Reshaping a nanobody against an archaeal SCP2 domain

A phenylalanine on one of the target's helices is the landmark of this binding site: in the starting model, the nanobody's CDR1 and CDR2 loops and its framework all meet around that ring. The target is an SCP2 domain-containing protein from Archaea, possibly just one domain of it.

Target sequence: MRELLEGLISKFNAKVASDPALREEIGGLTKTVLIELKDGTKWHFTLKDRRVERLEDGGAAGADITIITDAETLRALILREMGPFKAYALGKVKLKGSLDDLARFRKFF

Starting nanobody: QVQLQESGGGLVQPGGSLRLSCAASGYTLTAIQSNWVRQAPGEGREWVSGIIWPAGIIYYADSVKGRFTIARDNVKNTLYLLMDSLKSDDTAVYYCARSVYDESEREVILYWGQGTQVTVSS

Co-folded model of the target and the binder:
Amino acid sequence: MRELLEGLISKFNAKVASDPALREEIGGLTKTVLIELKDGTKWHFTLKDRRVERLEDGGAAGADITIITDAETLRALILREMGPFKAYALGKVKLKGSLDDLARFRKFF
Amino acid sequence: QVQLQESGGGLVQPGGSLRLSCAASGYTLTAIQSNWVRQAPGEGREWVSGIIWPAGIIYYADSVKGRFTIARDNVKNTLYLLMDSLKSDDTAVYYCARSVYDESEREVILYWGQGTQVTVSS
């Protein structure tokens, strides 16, 4: 799982580096995403200066976006075996955050 | 609170057609997704079709593509599922499900209807 999440972060950073419209959209943003699995496993990462530096273990107090799901669903989402709106429609994912942050995050899938 | 009520289910023969309706009552919140989900006896829930807002992009599961049509009446705040060329495998309880943003909880909330039974049998 960690390796899949690190791969996703790498793809995001590459996309930001190659897309001027995306770089403009996220300019000046500092946002922390927390991922919680139902088994208690947690990761977080921070977008800052148009880049995500690394995946961190554990929780993050005051995360801007929280994603709550299970390992099977998260794997399927990362591997593009399940669409994000399908996962949400089936109640497999819970999302917390401001509407603007959730709408922006959703664009990257 | 949003309340969802499905109707239009029933017993049909293979090759038949049905139109399901899902009326939303209460008040409007910011909608993110409107969906149809089905559950056959002894099986998990299967996503059927959805509309993503604000763009209005429509998606179908491969198992129903070309046979089912999702539609929305914004004036009546009603979601439809037009089902044609029905098969025995389409037998299930059909639910509408609506994702809305709740500003007070700062989260996306998924509302479910009560379901309507569709039975395809000779």

Residues are numbered sequentially along each chain, without an antibody numbering scheme, which makes the landmark Phe85. Every structure and outcome here is a model's prediction, plausible but never measured. Each design is built on, and compared with, the best sequence so far, called the reference.

Design 1. The binder's swaps are Ile32 to Leu, Ile52 to Met and Arg106 to Trp. Ile32 grazes the target's Arg106 and Ile52 rests on target Phe85, while the binder's own Arg106 lies against target Gly97, their backbones hydrogen-bonded. The binder with these swaps is predicted to underperform the reference. It cannot be placed reliably on the target, so contacts do not explain the decline.

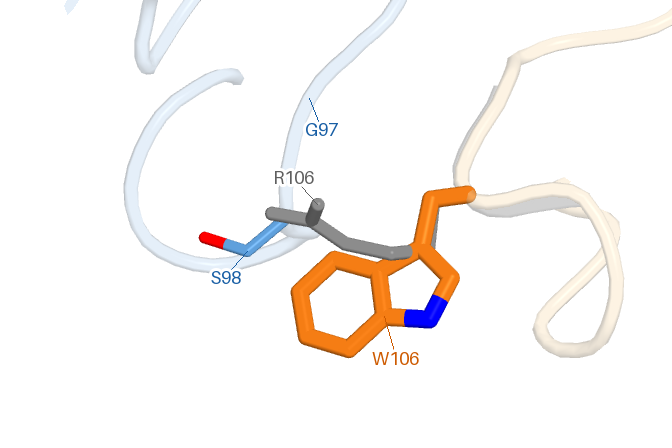
Binder Arg106 to Trp beside target Gly97 and Ser98, with the old side chain gray, the new one orange and target residues blue. These views use one predicted model apiece and draw its polar contacts as dashes; the discussion ignores those that don't recur across predictions.

Design 2. Binder Gln33 goes to Asn and Tyr101 to Ile. Gln33 touches target Phe85 and hydrogen-bonds to its backbone. Tyr101 lies against target Gly97, Ser98, Leu99 and Leu102, hydrogen-bonding to the backbones of Gly97 and Leu99. In this variant, the binder's modelled hold is much weaker. No dependable pose emerges, but both replacements are shorter, and isoleucine's side chain cannot form hydrogen bonds.

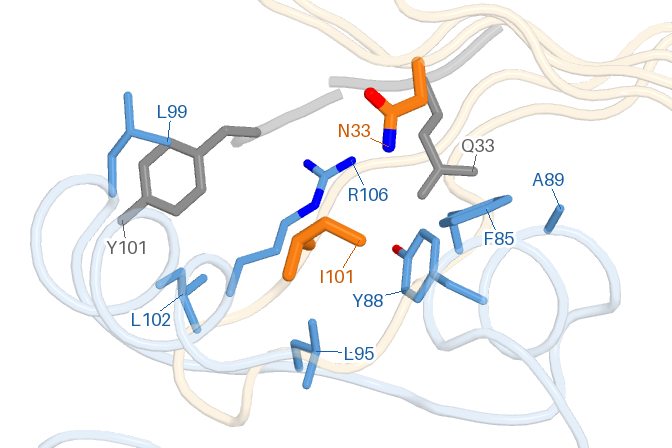
Tyr101 to Ile and Gln33 to Asn, laid onto the reference pose near target Phe85, Tyr88, Leu99 and Leu102.

Design 3. The binder takes Asn35 to Gly, Tyr59 to Thr and Tyr101 to Phe. Asn35 touches target Ala89, Tyr59 meets target Phe85, and Tyr101 bonds to the target's backbone. The variant is expected to bind far less tightly than the reference. Its placement is uncertain. Phenylalanine keeps the ring at position 101 without the hydroxyl, so lost hydrogen bonds may matter, though the other swaps also remove contact surface.

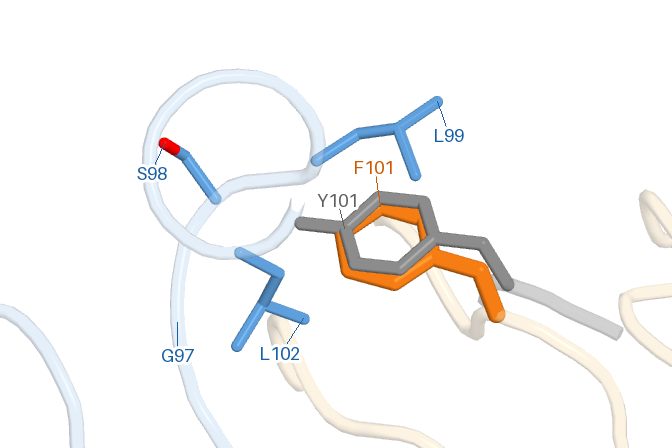
Tyr101 to Phe beside target Gly97, Ser98, Leu99 and Leu102.

Design 4. Asn35 to Tyr and Ile52 to Met replace binder residues that touch target Ala89 and Phe85, respectively. The pair leaves the nanobody a weaker binder in the prediction. The new contacts are unresolved. Tyrosine may crowd the space beside Ala89, although the methionine, shared with design 1, could also be responsible.

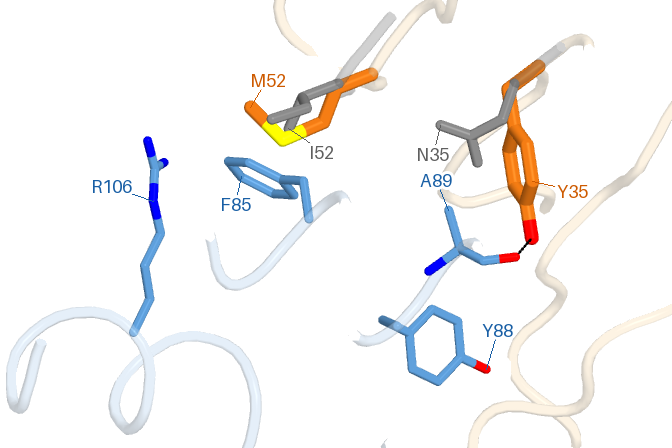
Asn35 to Tyr and Ile52 to Met with target Phe85, Tyr88, Ala89 and Arg106.

Design 5. The binder's swaps are Asn35 to Arg, Tyr101 to Pro and Val108 to Ile. Asn35 meets target Ala89, and Tyr101 the target stretch around Leu99. Val108 touches target Tyr88 and Leu95, hydrogen-bonding to both through its backbone. Predicted affinity shows a steep decline from the reference. The model settles on no pose, but proline would remove tyrosine's ring and hydroxyl and could bend the CDR3 loop.

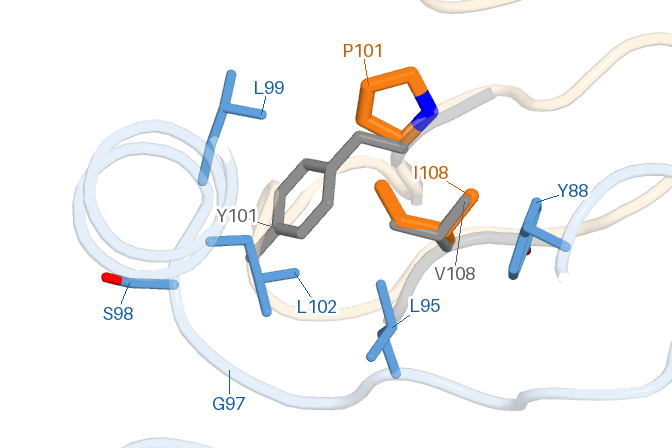
Tyr101 to Pro and Val108 to Ile, laid onto the reference pose near target Tyr88, Leu95, Gly97 and Leu99.

Design 6. Gln33 to Asp and Tyr101 to Ser replace binder side chains that bond to the target's backbone at Phe85, Gly97 and Leu99. Against the target, this form is computed to perform far worse than the reference. Its contacts are unknown. Serine offers a hydroxyl with little reach, so the designs at position 101 together suggest that both ring and hydroxyl count, though none changes that residue alone.

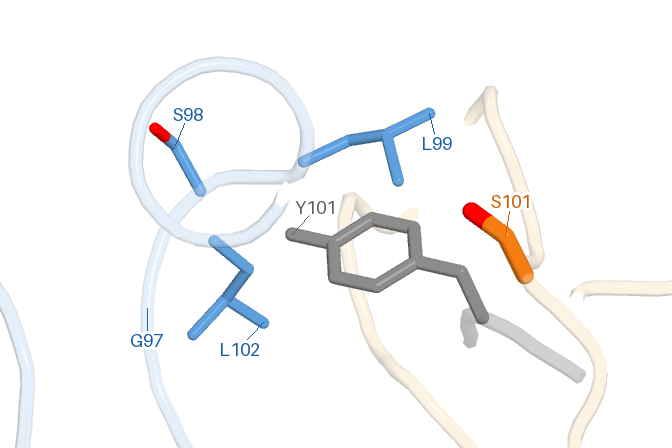
Tyr101 to Ser, laid onto the reference pose beside target Gly97, Ser98, Leu99 and Leu102.

Design 7. The binder takes Ile52 to Glu and Arg106 to Glu, at positions touching target Phe85 and Gly97, respectively. The binder with both glutamates is predicted to outbind the reference, and replaces it. Glu52 still rests on Phe85 and now also meets the target's Arg106, forming a salt bridge. Binder Glu106 keeps the backbone hydrogen bond to Gly97 with less packing, and binder Asn35 gains contact with Phe85. The new charge pair is a plausible cause, but the swaps are not tested separately.

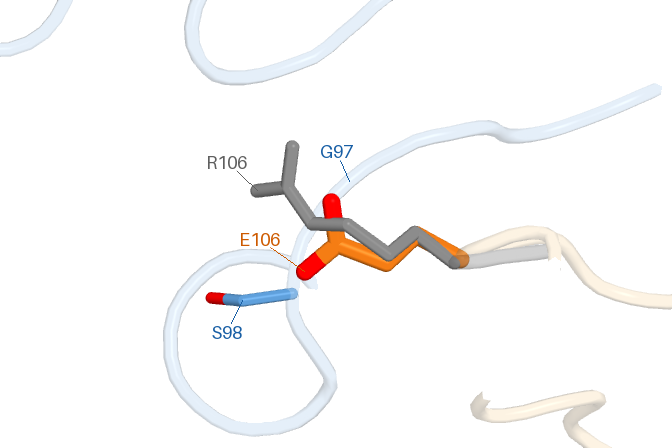
Binder Arg106 to Glu beside target Gly97 and Ser98.

Design 8. Gly50 to Tyr and Ile51 to Trp put large rings at CDR2 positions that only brush target Phe85. In this variant, the binder's predicted hold is much weaker. No trustworthy pose is available. Light contact need not mean spare room, and the rings may crowd Phe85 or disturb the nanobody's fold.

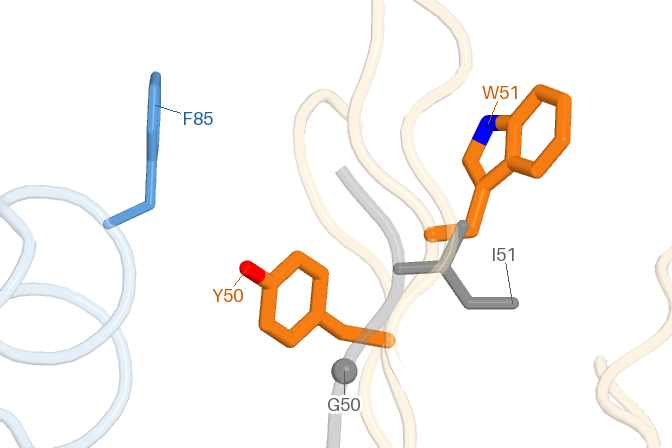
Gly50 to Tyr and Ile51 to Trp near target Phe85.

Design 9. The binder's swaps are Ile51 to Phe, Tyr59 to Asn and Val108 to Ala. Ile51 skims target Phe85, Tyr59 leans on it, and Val108 shares a backbone hydrogen bond with target Leu95. By the model, this variant should bind far less tightly than the reference. Its geometry is unclear, but the smaller residues at 59 and 108 would offer less surface to a hydrophobic site.

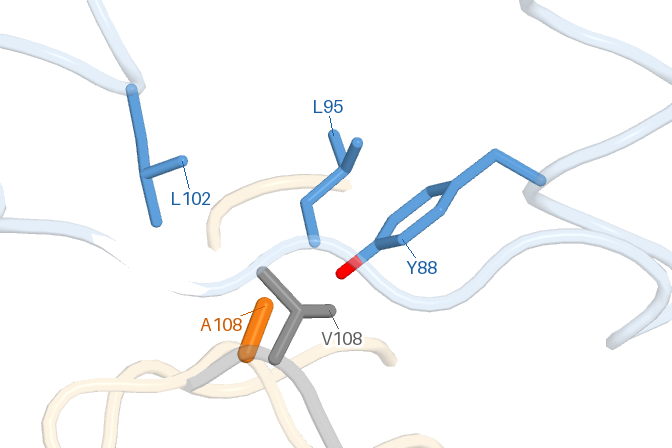
Val108 to Ala with target Tyr88, Leu95 and Leu102.

Design 10. The binder takes Gln33 to Gly, Val100 to Glu and Val108 to Leu. In the reference, Gln33 touches target Phe85 and Tyr88, Val100 has no lasting target contact, and Val108 bonds to the backbone of target Leu95. The swaps leave the nanobody a stronger predicted binder, and all three carry forward. Leu108 keeps the backbone bond and nestles against target Tyr88, Leu95 and Leu102. Gly33 hardly reaches Phe85, and binder Glu52 loses its packing against target Arg106 while keeping the salt bridge. Leucine's fuller hydrophobic fit may outweigh those losses.

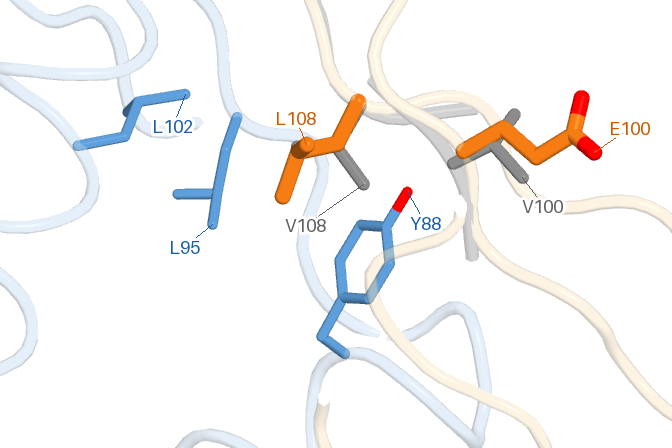
Val108 to Leu and Val100 to Glu with target Tyr88, Leu95 and Leu102.

Design 11. Binder Tyr59 goes to Phe and Leu108 to Trp. Tyr59 rests on target Phe85, and Leu108 sits among target Tyr88, Leu95 and Leu102. Computed affinity falls far below the reference. The binder has no clear placement. Tryptophan may be too bulky for the patch that leucine fits, and losing the hydroxyl at 59 may contribute.

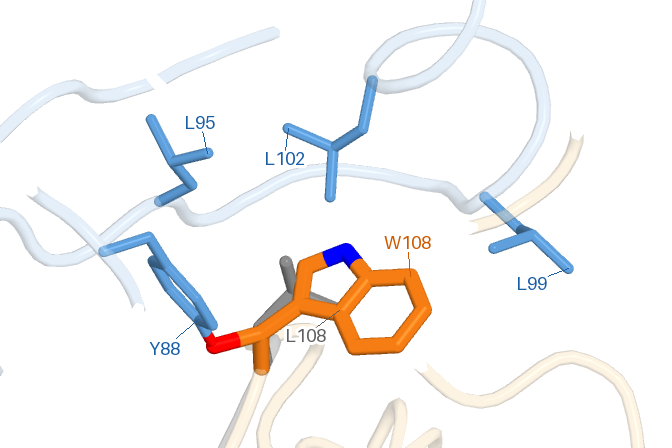
Leu108 to Trp with target Tyr88, Leu95, Leu99 and Leu102.

Design 12. Glu106 to Thr and Leu110 to Tyr both change CDR3. Glu106 touches target Gly97 and bonds to it backbone to backbone, while Leu110 lies against target Tyr88. Against the target, this form is predicted to perform much worse than the reference. Without a reliable pose, the cause stays open: branched threonine might strain the backbone pairing, or tyrosine might crowd Tyr88.

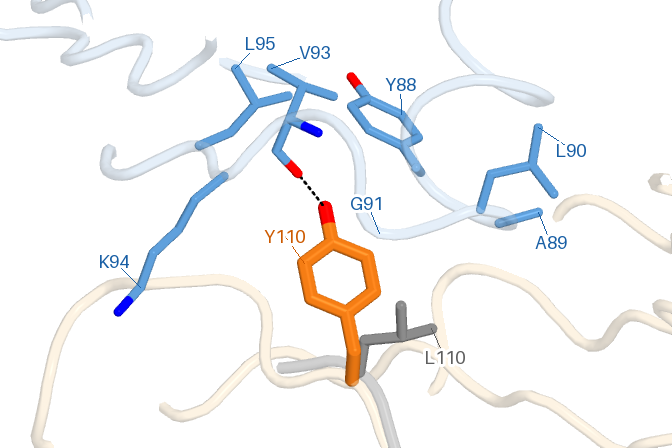
Leu110 to Tyr near target Tyr88, Ala89, Leu90 and Leu95.

Design 13. The binder's swaps are Gly33 to Ser, Trp53 to Ala and Ser99 to Ile. Gly33 grazes target Phe85, Trp53 makes no consistent target contact, and Ser99 touches target Tyr88. The binder with these swaps is predicted to underperform the reference by a wide margin. Contacts at 33 and 53 are unchanged. Ile99 keeps Tyr88 and, along with binder Leu110, gains target Ala89, but binder Asn35 and Tyr59 lose Phe85. Extra bulk at 99 may shift the nanobody away from that ring.

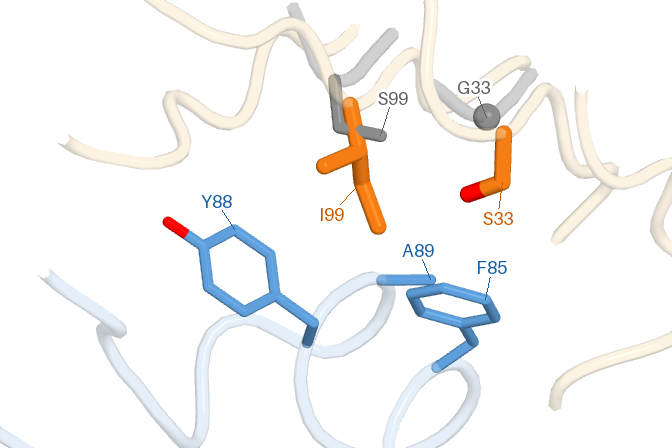
Ser99 to Ile and Gly33 to Ser with target Phe85, Tyr88 and Ala89.

Design 14. The binder takes Tyr59 to Lys, Ser99 to Pro and Glu107 to Gly. The old residues touch target Phe85, Tyr88 and Lys96, respectively. In this variant, the binder's computed hold is far weaker. Its contacts cannot be read with confidence. Lysine removes an aromatic neighbor of Phe85, while proline and glycine could each reshape CDR3.

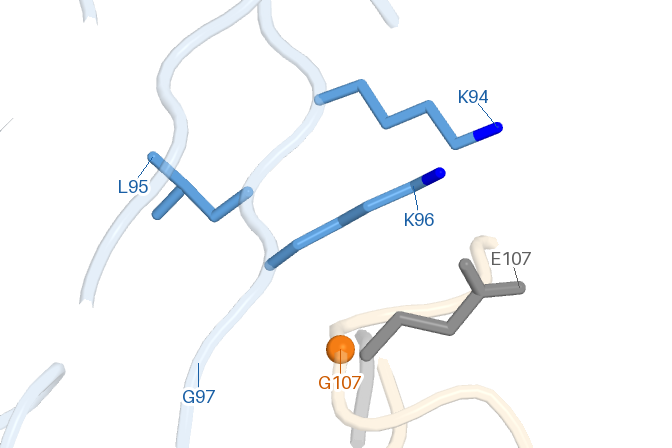
Glu107 to Gly beside target Lys94, Leu95, Lys96 and Gly97.

Design 15. The binder's swaps are Gly33 to Phe, Ser34 to Asn and Ser99 to Ile. Gly33 brushes target Phe85, Ser34 has no stable target contact, and Ser99 meets target Tyr88. The variant is expected to bind much less tightly than the reference. Phe33 now rests on Phe85 and Ile99 on target Tyr88 and Ala89, yet binder Asn35 loses Phe85. The echo of design 13 points to isoleucine without isolating it, and shows that added contacts need not help.

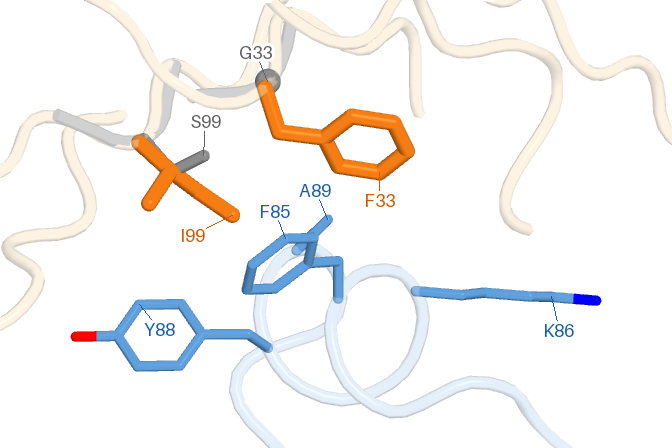
Ser99 to Ile and Gly33 to Phe with target Phe85, Lys86, Tyr88 and Ala89.

Design 16. The binder takes Glu52 to Thr, Glu106 to Ser and Leu108 to Tyr. Glu52 touches target Phe85 and pairs with target Arg106, Glu106 bonds to target Gly97, and Leu108 covers target Tyr88, Leu95 and Leu102. These swaps leave the nanobody a far weaker binder in the model. No firm pose results, but threonine cannot make the salt bridge, and tyrosine, like tryptophan, may be oversized at 108.

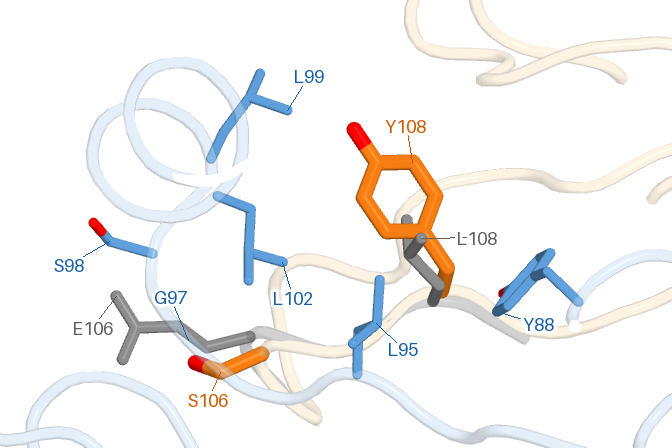
Leu108 to Tyr and Glu106 to Ser near target Tyr88, Leu95, Gly97 and Leu102.

Design 17. Leu29 to Asn in CDR1 and Glu103 to Pro in CDR3 change residues with no persistent target contact. Predicted affinity shows an improvement over the reference, and both swaps are kept. Neither new residue engages the target steadily, so contacts do not explain the gain. Proline might stiffen CDR3 in a useful shape, but that is conjecture.

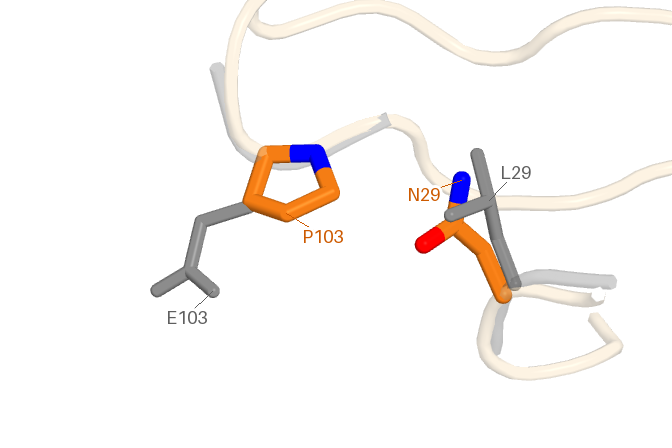
Leu29 to Asn and Glu103 to Pro, with no target residue close enough to be drawn.

Design 17 is the best overall. It carries Leu29 to Asn, Gln33 to Gly, Ile52 to Glu, Val100 to Glu, Glu103 to Pro, Arg106 to Glu and Val108 to Leu. It is predicted to bind far better than the starting nanobody, with moderate confidence in the modelled interface.

Final nanobody: QVQLQESGGGLVQPGGSLRLSCAASGYTNTAIGSNWVRQAPGEGREWVSGIEWPAGIIYYADSVKGRFTIARDNVKNTLYLLMDSLKSDDTAVYYCARSEYDPSEEELILYWGQGTQVTVSS

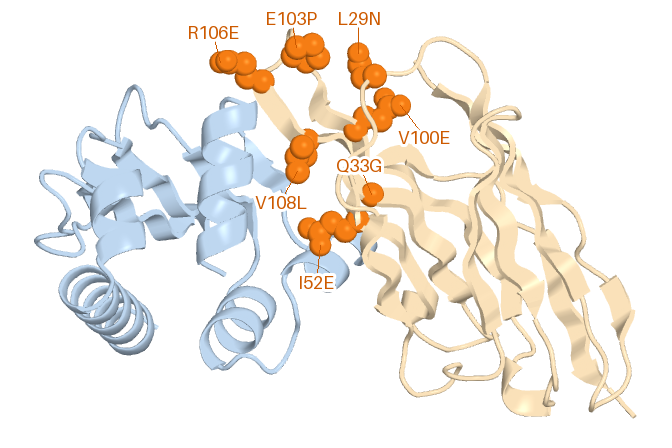
The whole final complex, with the target pale blue, the binder pale orange and side chains that differ from the start as orange spheres.

What does this target want from a binder? The predictions favor a close fit around target Phe85, supplied by binder Asn35, Trp47, Glu52 and Tyr59, with framework Val37 and Trp47 covering target Leu90. An acidic side chain at binder position 52 can also pair with the target's Arg106, and a small serine at binder position 99 suits the space beside target Tyr88.

In CDR3, the predictions favor tyrosine at 101, for its packing and its hydrogen bonds to the target's backbone, and a medium-sized hydrophobic leucine at 108, against target Leu95 and Leu102. The backbones of binder Glu106 and Leu108 pair with target Gly97 and Leu95, while binder Glu107 lies against target Lys96.

They disfavor designs that replace binder Asn35, Tyr59 or Tyr101, put isoleucine or proline at 99, or add large rings at 50, 51, 108 or 110. Because every design combines swaps, each of these preferences remains an inference.